The binder covered a two-part surface on N-alpha-acetyltransferase 60. On one side, a helical stretch of the target presented glutamate, arginine and glutamine side chains. On the other, strands offered a hydrophobic patch that included a tyrosine, a proline and an isoleucine, with acidic residues nearby. All structures and binding outcomes here were computed, and none was measured in an experiment.

Target sequence: MQIVKADIKDYPAVREFYYALTDEMEQAEFTPGWIRDIYPTQEYLKESIRKGELYIGRCGEEIAACMVVNHDYNEAYRQVKWSVEVEDSEVLMIHTLGVRRKFSGRGLAKQLVQEVIDMAENSGIRAIRLDVLKGNLPAEKVYLKMGFRYVDTLPMYYEDTGITDYKAFERLI

Starting minibinder, 71 residues: MSERERYRRMAKAFPRELADFFEENGPNDVEGFERMLRELARRFGADEEFERQARDVYERLAEKQRERERQ

Modelled complex:
Amino acid sequence: MQIVKADIKDYPAVREFYYALTDEMEQAEFTPGWIRDIYPTQEYLKESIRKGELYIGRCGEEIAACMVVNHDYNEAYRQVKWSVEVEDSEVLMIHTLGVRRKFSGRGLAKQLVQEVIDMAENSGIRAIRLDVLKGNLPAEKVYLKMGFRYVDTLPMYYEDTGITDYKAFERLI
Amino acid sequence: MSERERYRRMAKAFPRELADFFEENGPNDVEGFERMLRELARRFGADEEFERQARDVYERLAEKQRERERQ
């Protein structure tokens, strides 16, 4: 899979990727809780692309996987006792990481996570942090295999899920 | 403003308000927390479901902080 930053001309394909992904999740046993146009929104996707924070994983000419990587975090993270006290600029956050069902079972999520680990190792980053909707066991398994550690479970607010329990994970660099 | 919209606005504002509250007041100022809730209700309109959830969140996070302080 080739991993590249999205360009703004990729936005229509990225939007269709997340639309297809959210449709697949309506039929899935496990879900990150995403809802079309509520999270991720069209504006969130466009802005993430403009900032150079949205990454595309291509298999051939198709978008197989996407993620957003930045320094933004949910306010609930302020209530988490992370294993290291660091500046916001020293932490990478992973958001909206998804793999299309058509491409599942090929280790593509692990390839995206490894790309973030490699980015972190080549900069002043000291940790990677993320959250997973409680009950999304496939996502938890990927992060645990990639050296993330479970930190805490606590309520977080997101537009799609409201106030709901999420699990916080951290990987030290 | 609809009941759903009131809930949404309060739930969106609450995490930052609560984090600031804990930093300034610690985990034991229940009366201060209730004042914070009343101020949110004044700003956005009262919502019984939100207030129930907010109190549950407060109690869970306050207890976690107390446990950390014992160690």

The binder made contact through its first and third helices. Each variant was built on, and compared with, the best design so far, called the reference.

The first mutation, R8F in helix 1, was predicted to weaken binding. The arginine had rested against the target's E159 and formed a salt bridge with it, whereas phenylalanine only grazed E159 and nearby Y157. The ring apparently gave up a charge pair for little packing, and the starting design remained the reference.

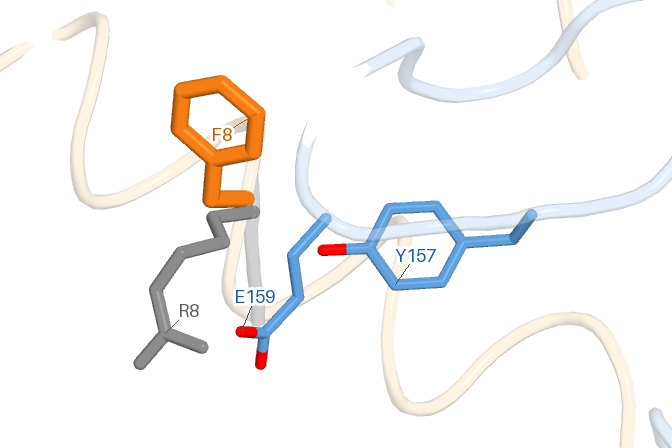
R8F beside target Y157 and E159, with the old side chain in gray, the new one in orange and target residues in blue. These views use one predicted model apiece and draw its polar contacts as dashes; the description keeps to bonds found in a majority of the models.

A19T, further along helix 1, weakened predicted binding sharply. Threonine kept alanine's contact with target R78 and added a hydrogen bond to Q79, but the binder's R68 lost its hydrogen bond to the Q79 backbone. The larger, branched side chain may have nudged the binder out of a close fit.

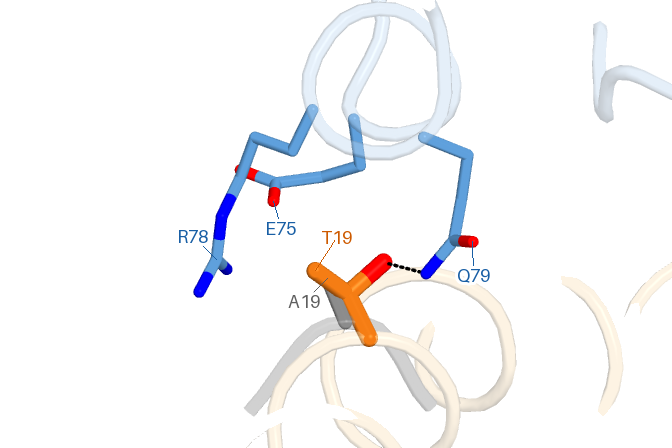
A19T with target E75, R78 and Q79.

In helix 3, F50I was also predicted to weaken binding greatly. The phenylalanine had only brushed target I163, and isoleucine made no lasting contact with the target. So small a difference hardly explained the result, though the ring may have supported the binder's own fold.

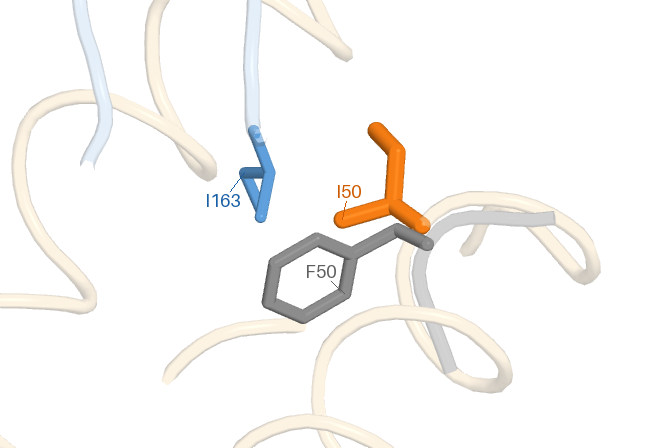
F50I near target I163.

Q65R, later in the same helix, was predicted to strengthen binding. Glutamine had found no regular partner on the target, while arginine donated a hydrogen bond to Q79, probably thanks to its longer reach. This variant became the reference, and R65 was carried forward.

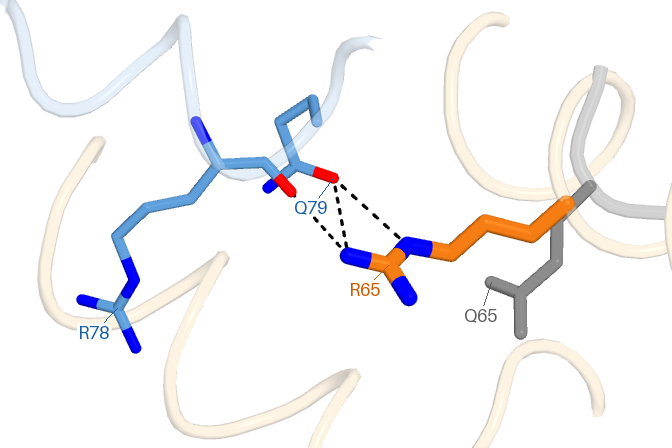
Q65R with target R78 and Q79.

With A19Q, predicted binding was much weaker than in the new reference. Alanine had sat against target R78, but the glutamine variant could not be placed reliably, so its contacts were unknown. As with threonine, a shortage of room was a plausible cause.

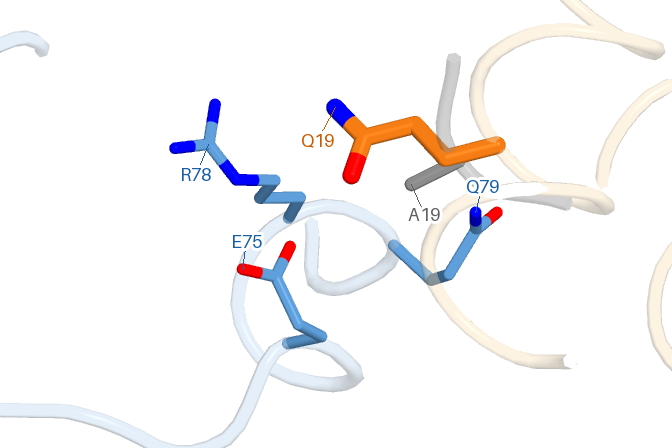
A19Q alongside target E75, R78 and Q79.

R65V was predicted to weaken binding severely. It removed the arginine that bonded to target Q79 and left the binder's position uncertain. The earlier glutamine had managed without that bond, so valine probably brought a further cost, perhaps because side chains branched at the beta carbon sit poorly in helices.

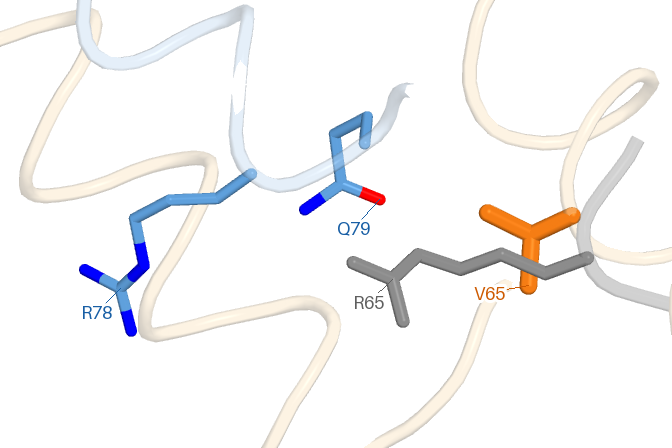
R65V near target R78 and Q79.

A19L caused a large drop in predicted binding. Leucine could in principle lie along the nonpolar stem of target R78, the residue alanine touched, yet no dependable arrangement emerged. Polar and hydrophobic replacements had now both fared badly, which pointed to size as the constraint.

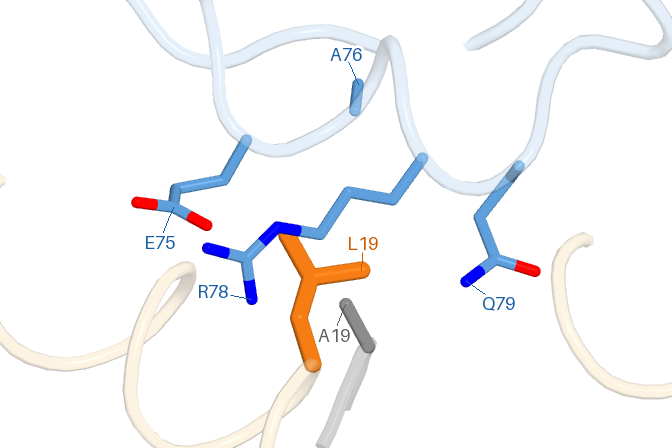
A19L among target E75, A76, R78 and Q79.

The helix 3 mutation Q53L was predicted to weaken binding substantially. In the reference, glutamine made only glancing contact with target I163. Leucine might seem a natural neighbour for an isoleucine, but the variant had no well-defined binding mode, and the contacts did not reveal why.

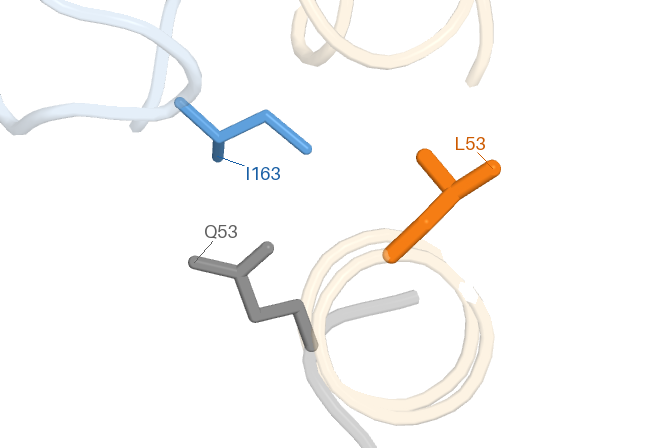
Q53L near target I163, with the variant laid onto the earlier design's pose.

Reversing a charge in helix 1 with E23K made predicted binding far weaker. Glutamate had formed a salt bridge with target R78, and with lysine the binder's placement became doubtful. A likely reason was that an attraction had been exchanged for two positive charges close together.

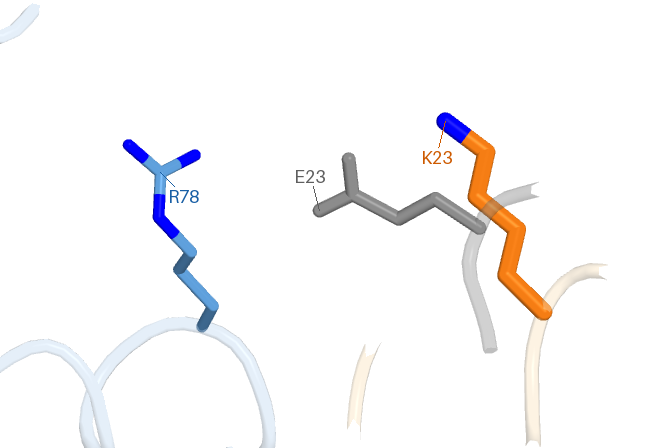
E23K beside target R78.

R68L, near the end of helix 3, was predicted to weaken binding markedly. Arginine had hydrogen-bonded to the backbone of target Q79 and leaned against K81. Leucine is shorter and its side chain cannot donate such a bond, which may explain why the variant found no convincing fit.

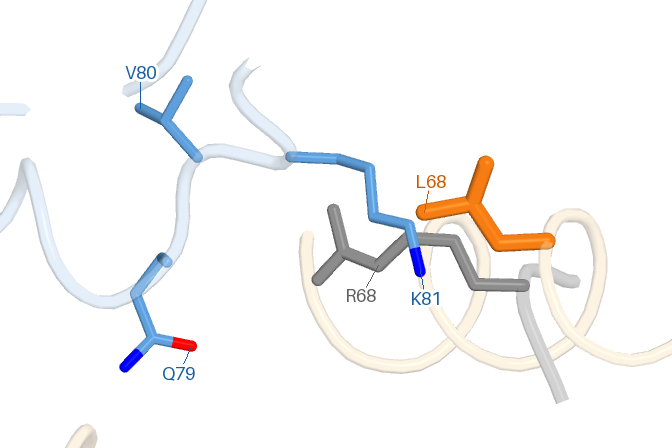
R68L with target Q79, V80 and K81.

Modelled binding also weakened steeply with L61F in helix 3. Leucine had nestled against target Q79 and L154, spanning the helical and strand sides of the site. Phenylalanine preserved the hydrophobic character but gave no trustworthy complex, suggesting that its broad, rigid ring did not suit the space.

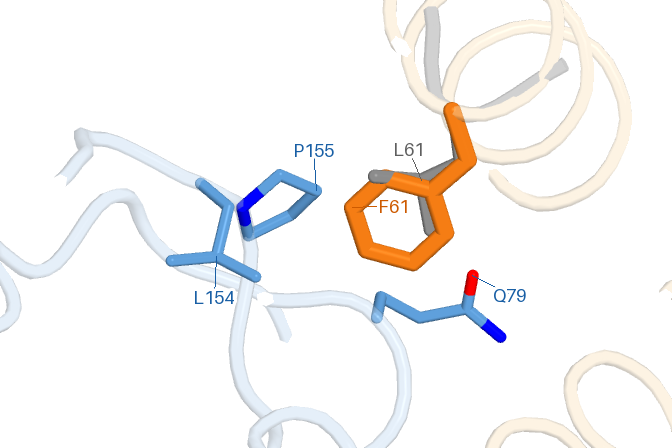
L61F with target Q79, L154 and P155.

E23N was predicted to weaken binding by a wide margin. Neutral asparagine could not reproduce the salt bridge to target R78, and the binder's position was again unresolved. Read alongside E23K, this suggested that losing glutamate's charge and reach was damaging even without added repulsion.

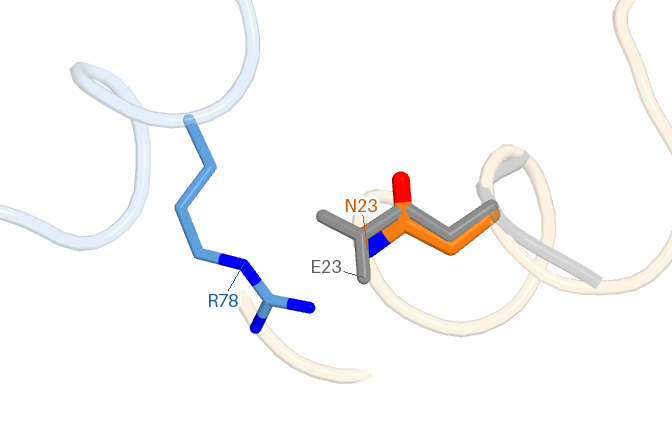
E23N near target R78, with the variant superimposed on the earlier design's pose.

P15F, in helix 1, was predicted to strengthen binding greatly. Proline had only skimmed target E75 and Y157, whereas phenylalanine pressed against A76, P155, M156, Y157 and I163. The ring appeared to fill a hydrophobic hollow between the target's helix and strands. Removing proline may also have steadied the binder's helix, and this variant could not separate the two effects.

Neighbouring binder residues adjusted too: Y7 came to rest on target Y157, A11 lost its contact with I163, and R16 no longer sat near the like charge of R78. The design carrying both F15 and R65 became the reference.

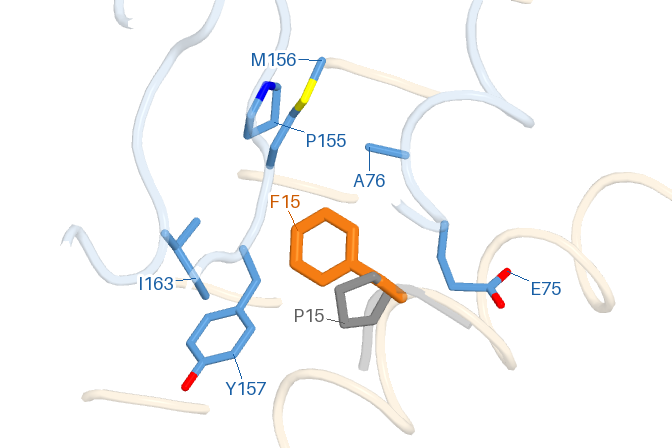
P15F with target E75, A76, P155, M156, Y157 and I163.

R4K, near the start of helix 1, left predicted binding about the same. Arginine had made marginal contact with target I38, and lysine had no consistent partner. A salt bridge appeared between binder R16 and target E75 without any clear overall benefit, so the mutation was not kept.

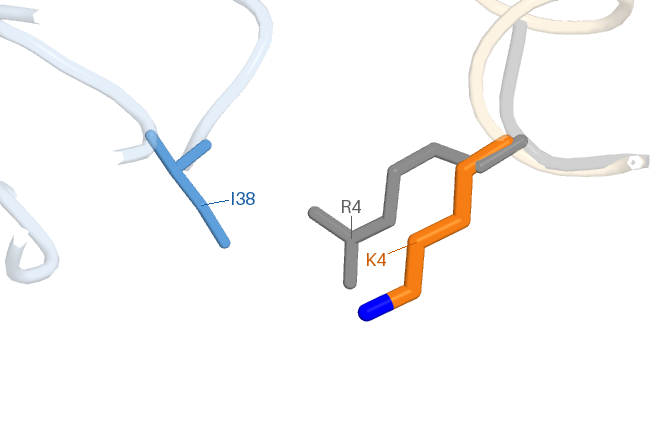
R4K near target I38.

N25R made little difference to predicted binding and was likewise left out. At this far end of helix 1, neither asparagine nor arginine held a contact with the target, so the added charge presumably had nothing to pair with across the interface.

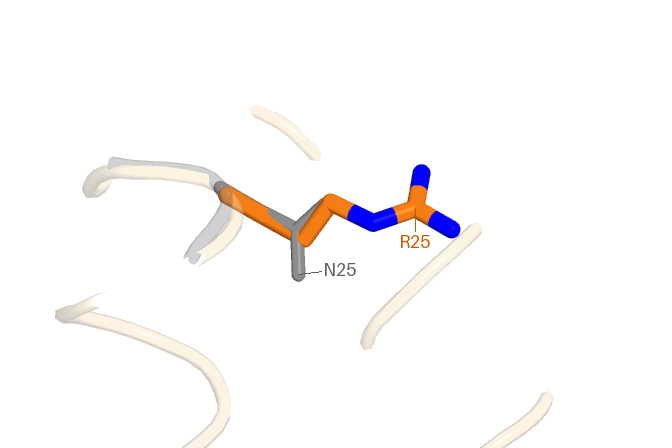
N25R, with no target residue close enough to be drawn.

The best design overall combined P15F and Q65R. It was predicted to bind far more strongly than the starting design, and its interface was modelled with confidence.

Final sequence: MSERERYRRMAKAFFRELADFFEENGPNDVEGFERMLRELARRFGADEEFERQARDVYERLAEKRRERERQ

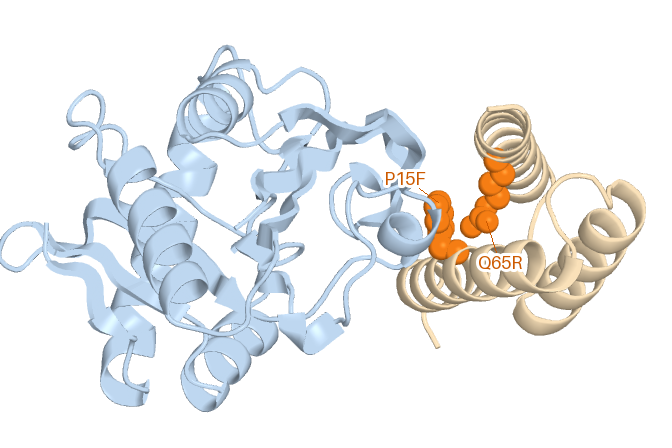
The whole final complex, with the target in pale blue, the binder in pale orange and the side chains changed by P15F and Q65R as orange spheres.

For this target, the predictions favored a hydrophobic centre flanked by well-matched polar contacts. The largest gain came from an aromatic ring at binder position 15, set against target A76, P155, M156, Y157 and I163. On the helical side, the preferred binder residues were glutamate at 23 to pair with target R78, and long hydrogen-bond donors, the arginines at 65 and 68, to engage Q79 and its backbone. Arginine at 8 suited the target's acidic E159.

Fit appeared to matter as much as chemistry: binder position 19 favored a small alanine, and 61 favored leucine over a ring. The predictions argued against adding bulk at either, against removing the charge pairs and hydrogen bonds around the centre, and, for less clear reasons, against trading F50 or Q53 for branched aliphatic side chains.